Fitting a nanobody to a Clostridium DUF4325 protein

The site on this DUF4325 domain-containing protein from Clostridium mixes greasy side chains with charged and polar ones. A binder has to cover the former without stranding the latter, because burying a charge away from water is costly unless it gains a partner. The effects described here come from a structural model, so structures and outcomes alike are unverified predictions.

Target sequence: MKIEKINVLCKYSINIEKNKFIIKGDGLFSKEDAEDYIKIFQNAIKTTDVKDLILIIDNGQFRMSFPDTKSFYENVCNAYINAEFKEKYIIMPENDIAKIQIRKNADRIFDYIKVISDINVIE

Starting nanobody: QVKLEESGGGLVQAGGSLRLSCAASGSTSSIIAYGWFRQAPGKEREFVADIIVINGTTYYADSVKGRFTIYRDNYKNTVYLQMNSLKPEDTAVYYCNAFGSANFRDYWGQGTQVTVSS

In silico complex, binder last:
């Protein structure tokens, strides 16, 4: 399975390769982009048996525009935490704003999802 | 490479106004958003406002809505923050930020102090 969306200021994809369910979001996400992404993610986990898959969330080049980022980070955290994957990993964003956003609004995710440096550390 | 230089900070009484300026230079054609952030002593840096280059859409923190206005002068590569009805709680170092599409990278100015006396 491969889902790809390209917008004016951002792009995102969901891709299954072998046993990995890979999410990558790059660029500047508006509120509407983030809401669209959440719907697509929820539909993908409904239509896919994910119990044996490893979730990899690649936020390396991700940033969300302000405002109201708190509620979106809470919703995304809940979606990731509640999804029944075998294992879950996150790659933290490189940019300072996105790091601040995650630390302030989504810090609890680190109790459930392990941080990795890149996808290649997972076999 | 992008360079940001803030100006216009200073001391002002509560209820007063200031206008901050941020001049962008260097490889500015890849910038897709400008913003203002602030940091008070002992606090984390917080979002104030941003503006999206392509369509001029603006966003504001709830604490400044109706009092602050972000806008651009495309001719001068300058972004402004008009701050009205200032409160002592607005006291902070204000930082200009730019976000570029080439590398999805933040650029920061060195900051300008705003002090609002009661």
């Amino acid at each position: 399975m491969k889902i790809e969306k390209i917008n004016v200021l951002c792009k995102y994809s969901i891709n299954i390769e072998k046993n990995k369910f890979i999410i990558k979001g790059d660029g500047l996400f508006s509120k509407e982009d983030a809401e669209d992404y959440i719907k697509i993610f929820q539909n993908a986990i409904k239509t896919t048996d994910v119990k044996d898959l490893i979730l990899i969330i690649d936020n390396g080049q991700f940033r969300m525009s302000f405002p109201d980022t708190k509620s979106f980070y809470e919703n995304v955290c809940n979606a990731y935490i509640n999804a029944e994957f075998k294992e879950k990993y996150i790659i933290m964003p490189e940019n300072d704003i996105a790091k601040i956003q995650i630390r302030k609004n989504a810090d609890r995710i680190f109790d459930y999802i392990k941080v990795i440096s890149d996808i290649n550390v997972i076999e | 490479q992008v360079k940001l230089e803030e100006s216009g900070g200073g001391l002002v009484q509560a209820g007063g106004s200031l206008r901050l300026s941020c001049a962008a230079s260097g490889s500015t054609s890849s910038i897709i958003a400008y913003g203002w952030f602030r940091q008070a002593p002992g606090k984390e840096r917080e979002f104030v406002a941003d503006i999206i280059v392509i369509n001029g859409t603006t966003y504001y923190a709830d604490s400044v809505k109706g009092r602050f206005t972000i806008y651009r002068d495309n001719y001068k590569n300058t972004v402004y923050l008009q701050m009205n009805s200032l409160k002592p709680e607005d006291t902070a170092v204000y930082y200009c930020n730019a976000f570029g599409s080439a590398n999805f990278r933040d650029y920061w100015g060195q900051g300008t102090q705003v002090t609002v006396s009661s």

Numbering runs sequentially along each chain, not by an antibody scheme. Residues belong to the nanobody unless marked as the target's. Each trial was compared with the template, the best design so far, beginning with the starting nanobody.

Trial 1, N97->Y + D106->E, was predicted to be deleterious. In CDR3, N97 had hydrogen-bonded to target R63, while D106 formed a salt bridge with it and hydrogen-bonded to the backbone of target D96 and I97. The variant had no reliable pose. Glutamate keeps the charge but reaches farther, so it or the bulky tyrosine may have upset this network.

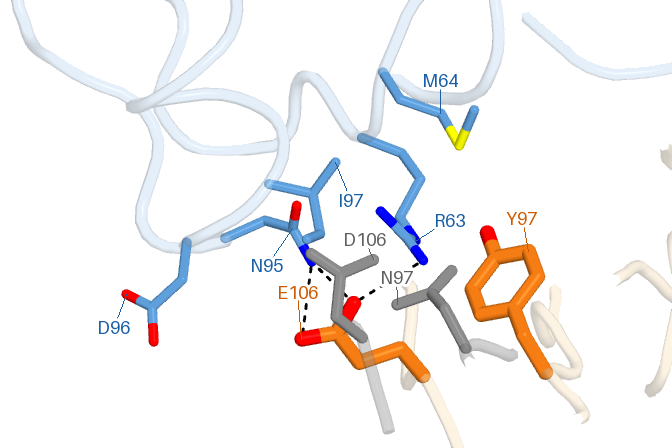
D106->E and N97->Y near target R63, N95, D96 and I97, with old side chains gray, new ones orange and target residues blue. The close-ups each come from a single predicted structure, whose polar contacts are dashed; only those that persist from model to model count as bonds in the text.

In trial 2, D50->N + I54->R + Y59->S + F99->R, predicted affinity fell sharply. In CDR2, D50 and I54 had only grazed the target, but Y59 lay against target F66 and P67. F99 in CDR3 had covered target G27, L28 and R63. No dependable pose remained, perhaps because both rings were lost and a positive charge was placed near target R63.

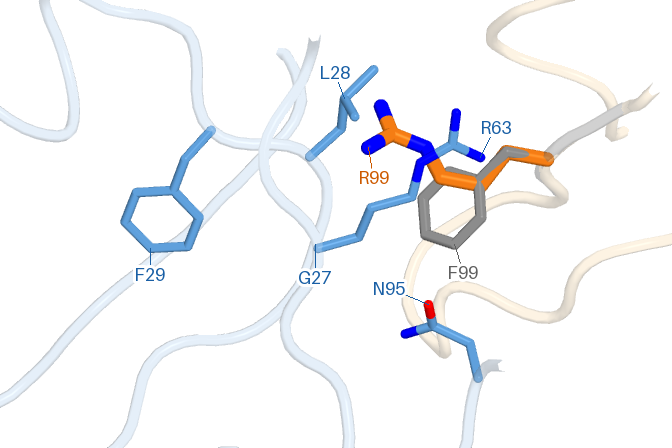
F99->R, overlaid on the template's pose, beside target G27, L28 and R63.

Trial 3, A33->L + N55->L + F99->L + A102->R, was predicted to be neutral, and the template stayed. L33 in CDR1 packed against target L28, which alanine had only brushed. L99 kept target L28 and R63 but lost G27, L55 skimmed target L9, and R102 found no lasting partner. F104 and D106 gained hydrogen bonds to target N95. In this combination, position 99 apparently did not need a ring.

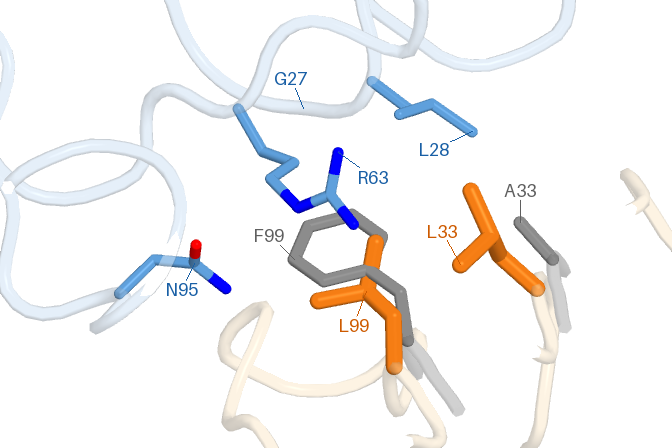
F99->L and A33->L with target G27, L28 and R63.

Trial 4, D50->H + N97->G + F99->N + F104->K, was predicted to destabilize the complex severely. F104 in CDR3 had rested on target D26, G27 and Q61. The variant could not be placed reliably, possibly because glycine and asparagine stripped the hydrogen bond and nonpolar cover from target R63.

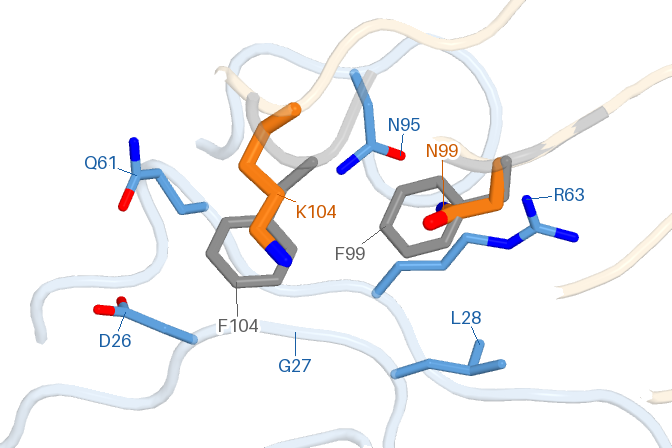
F104->K and F99->N, overlaid on the template's pose, near target D26, L28, Q61 and R63.

For trial 5, I32->M + A33->V + D50->R + F104->I, the predicted effect was strongly negative. I32 in CDR1 had packed against target L9 and L28, and no trustworthy pose emerged. Arginine at 50 may have been repelled by target R63, though the three nonpolar swaps could also have spoiled the fit.

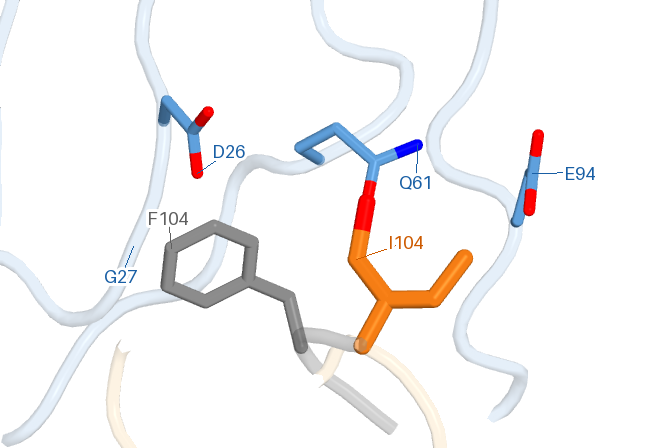
F104->I beside target D26, G27 and Q61.

Trial 6, N97->F + F104->D, was expected to give a much weaker binder. Its pose was uncertain, but phenylalanine cannot replace the hydrogen bond from N97 to target R63, and aspartate would bring like charge near target D26. Either could have been responsible.

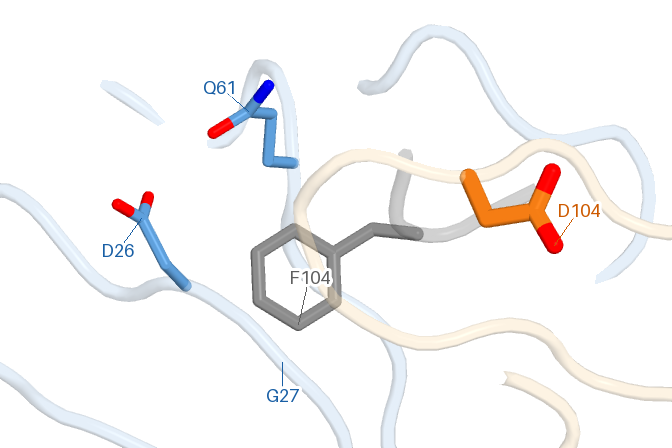
F104->D, overlaid on the template's pose, near target D26, G27 and Q61.

With trial 7, I32->V + Y59->S + F99->W + D106->T, predicted affinity dropped steeply and no convincing pose formed. Threonine cannot make the salt bridge with target R63, serine offers little surface to target F66 and P67, and valine and tryptophan resize the contacts with target L28. Their effects could not be separated.

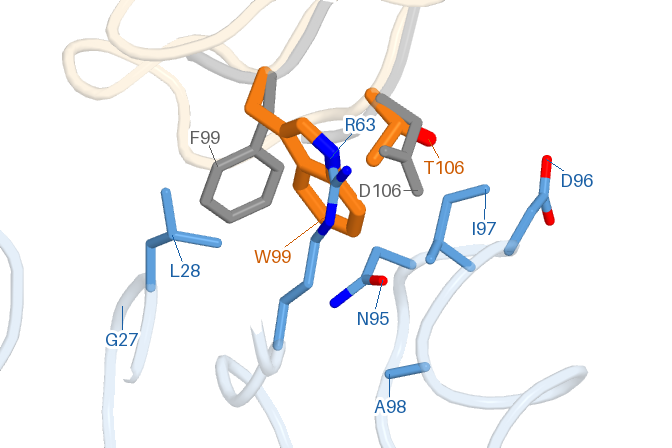
F99->W and D106->T, overlaid on the template's pose, near target L28, R63 and I97.

Trial 8, I54->R + Y59->R + F99->D + F104->L, was predicted to be highly deleterious. The binding mode was unresolved. Charges replaced the rings that had covered target F66, P67 and L28, plausibly a poor match for those nonpolar surfaces, even with target R63 near D99.

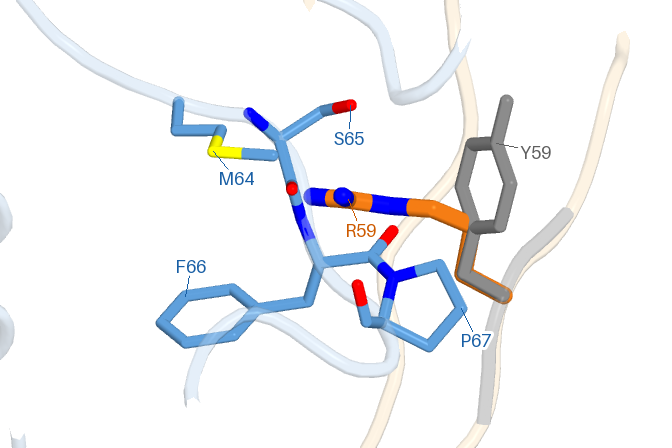
Y59->R, overlaid on the template's pose, beside target F66 and P67.

Trial 9, I32->K + Y59->F + N97->S + F99->V, was predicted to destabilize the complex greatly, leaving no reliable pose. Lysine put a charge where I32 had met target L9 and L28, and the smaller residues at 97 and 99 may have fallen short of target R63. Phenylalanine kept the ring at 59, but its own effect was unknown.

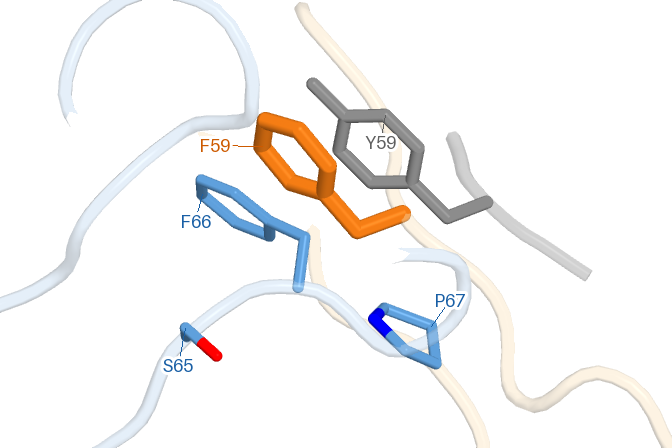
Y59->F with target S65, F66 and P67.

In trial 10, F104->Y + D106->T, the predicted effect was heavily negative. The pose was again doubtful. Tyrosine only added a hydroxyl to the ring near target D26 and Q61, whereas threonine removed the charge paired with target R63. The lost salt bridge seemed the likelier cause, although it was not tested alone.

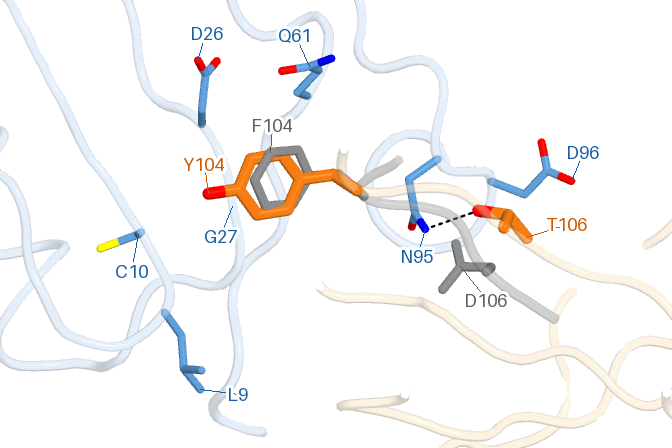
F104->Y and D106->T near target D26, Q61, N95 and D96.

Trial 11, N97->I + F99->D + F104->M + D106->L, was expected to yield a far weaker binder. It lacked a credible pose. Both polar partners of target R63 became hydrocarbon, while the ring on target L28 became an acid, which probably mismatched the chemistry in both places.

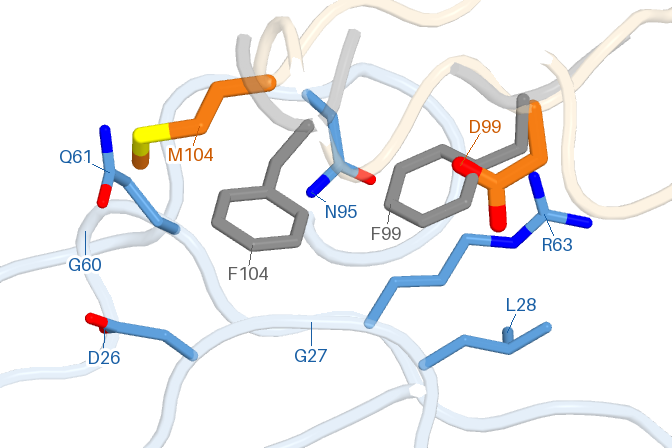
F104->M and F99->D, overlaid on the template's pose, near target L28, Q61 and R63.

Trial 12, I32->L + A33->L + G100->A + F104->A, was predicted to be beneficial, and it became the template. L32 kept target L28 but left target L9, which I54 now packed against. L33 reached target L28 and S65. A104 retained only target Q61, and A100, like the glycine, made no steady contact. Better nonpolar coverage may have helped, but no single edit could be credited. The ring at 104 was dispensable in this combination.

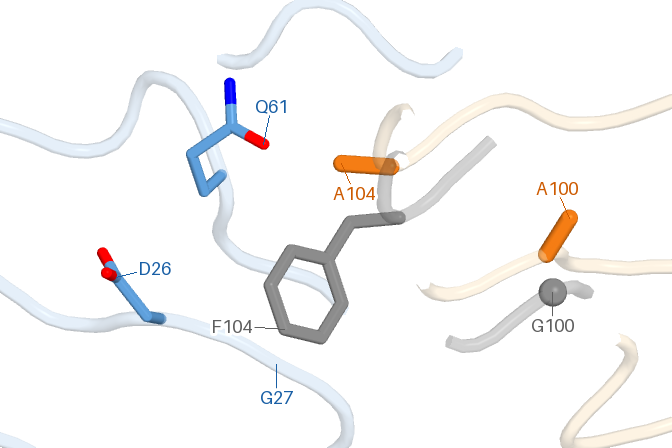
F104->A and G100->A near target D26, G27 and Q61.

In trial 13, I31->V + A102->R, predicted affinity fell. Neither position, in CDR1 and CDR3 respectively, touched the target steadily before or after, so the contacts did not explain the loss.

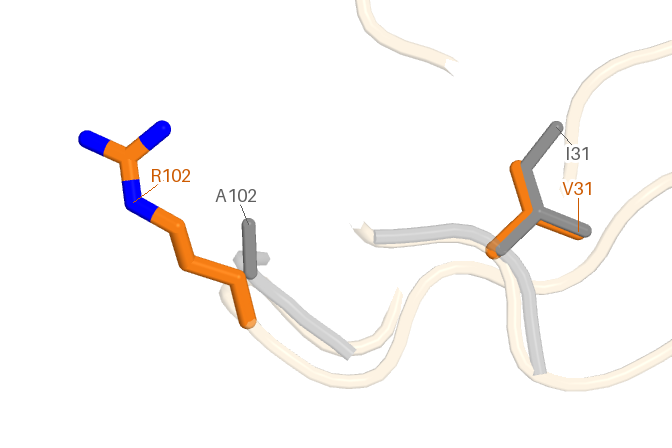
A102->R and I31->V, with no target residue close enough to draw.

Trial 14, N97->W + A104->Y, was predicted to be strongly deleterious. Large rings replaced the hydrogen bond to target R63 and the small contact with target Q61, and the pose became unreliable. Crowding was possible, but even smaller replacements for N97 had appeared only in losing variants, suggesting that the asparagine itself suited this spot.

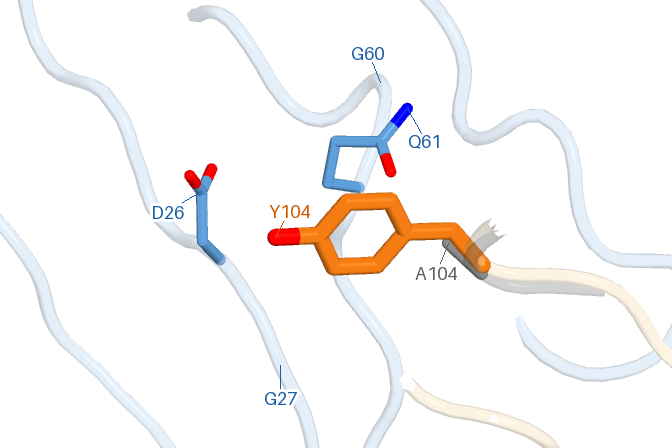
A104->Y, overlaid on the template's pose, near target D26, G27 and Q61.

Trial 15, L32->K + L33->W + I52->N + R105->L, was predicted to destabilize the complex markedly. Both leucines had packed against target L28, I52 in CDR2 had brushed target L9, L28 and S65, and R105 in CDR3 had grazed target N95. No secure pose was found. Charge, polarity and extra bulk may all have disturbed the fit to the target's leucines.

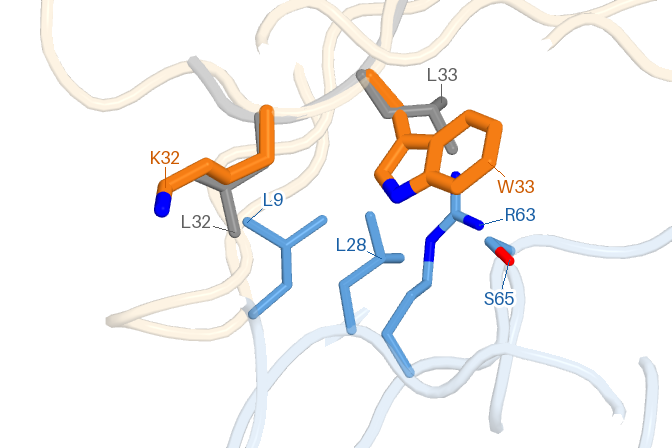
L33->W and L32->K, overlaid on the template's pose, near target L9, L28 and S65.

For trial 16, L32->I + I54->M + A104->N + D106->K, predicted affinity fell a long way. Three edits altered packing against target L28, L9 and Q61, while lysine reversed the charge facing target R63. Repulsion there was a plausible reason that the variant could not be placed with any certainty.

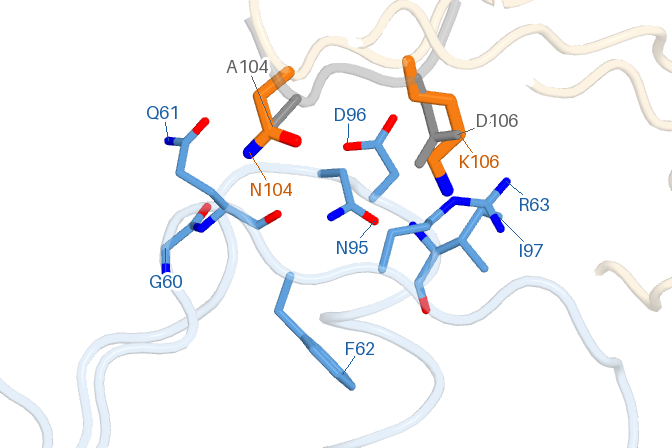
D106->K and A104->N, overlaid on the template's pose, near target Q61, R63 and D96.

Trial 17, D50->G + N103->G, was expected to give a much stronger binder, and it became the template. D50 had only grazed target S65, and N103 in CDR3 target Q61 and E94. Neither glycine made steady contact, but the pose shifted. L32 moved from target L28 to L9, L33 left target S65 for F66, I54 lost target L9, and framework E44 reached target I100. Removing marginal side chains may have let the nanobody settle differently. That would fit the losses with asparagine, histidine or arginine at 50, though neither glycine was tested alone.

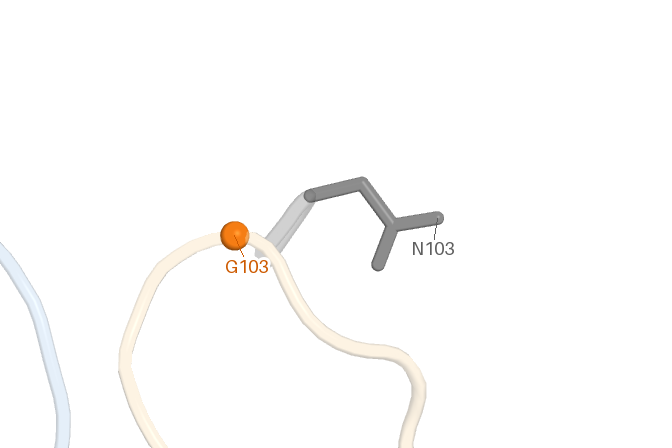
N103->G, with no target residue close enough to draw.

This design was the best overall, predicted to bind far more strongly than the start and with a confidently modelled interface. It carried I32->L + A33->L + D50->G + G100->A + N103->G + F104->A.

Final nanobody: QVKLEESGGGLVQAGGSLRLSCAASGSTSSILLYGWFRQAPGKEREFVAGIIVINGTTYYADSVKGRFTIYRDNYKNTVYLQMNSLKPEDTAVYYCNAFASAGARDYWGQGTQVTVSS

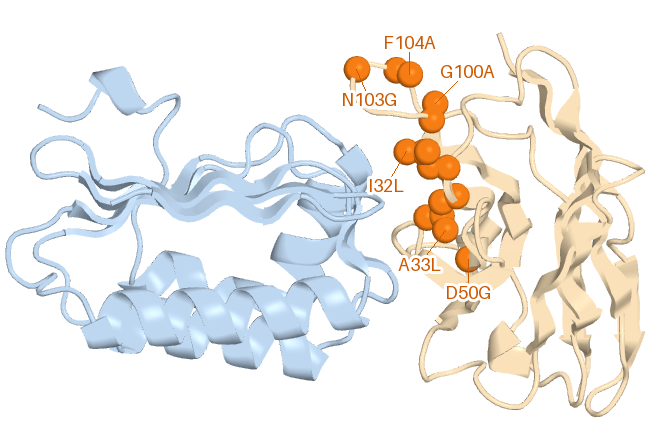
The final complex, with the target pale blue, the nanobody pale orange and side chains that differ from the start as orange spheres.

The predictions favor broad nonpolar coverage of this target. Leucines at 32 and 33, with I52, covered target L9 and F66, and F99 covered target L28 and M64. Aromatic F47 and Y59 lay against target F66 and P67, with Y59 also hydrogen-bonding to target E32. Framework F37 and W108 met target I97.

They also favor well-placed acids: D106 paired with target R63 and hydrogen-bonded to target N95, while framework E46 paired with target K104. The backbone of A100 gave target R63 another hydrogen bond. Small residues were favored at 50, 103 and 104, and N97 seemed worth keeping, although its hydrogen bond was not among the final contacts. With the caution that edits always came in groups, the predictions argue against replacing D106, removing the ring at 59, or putting charges at 32 and 99.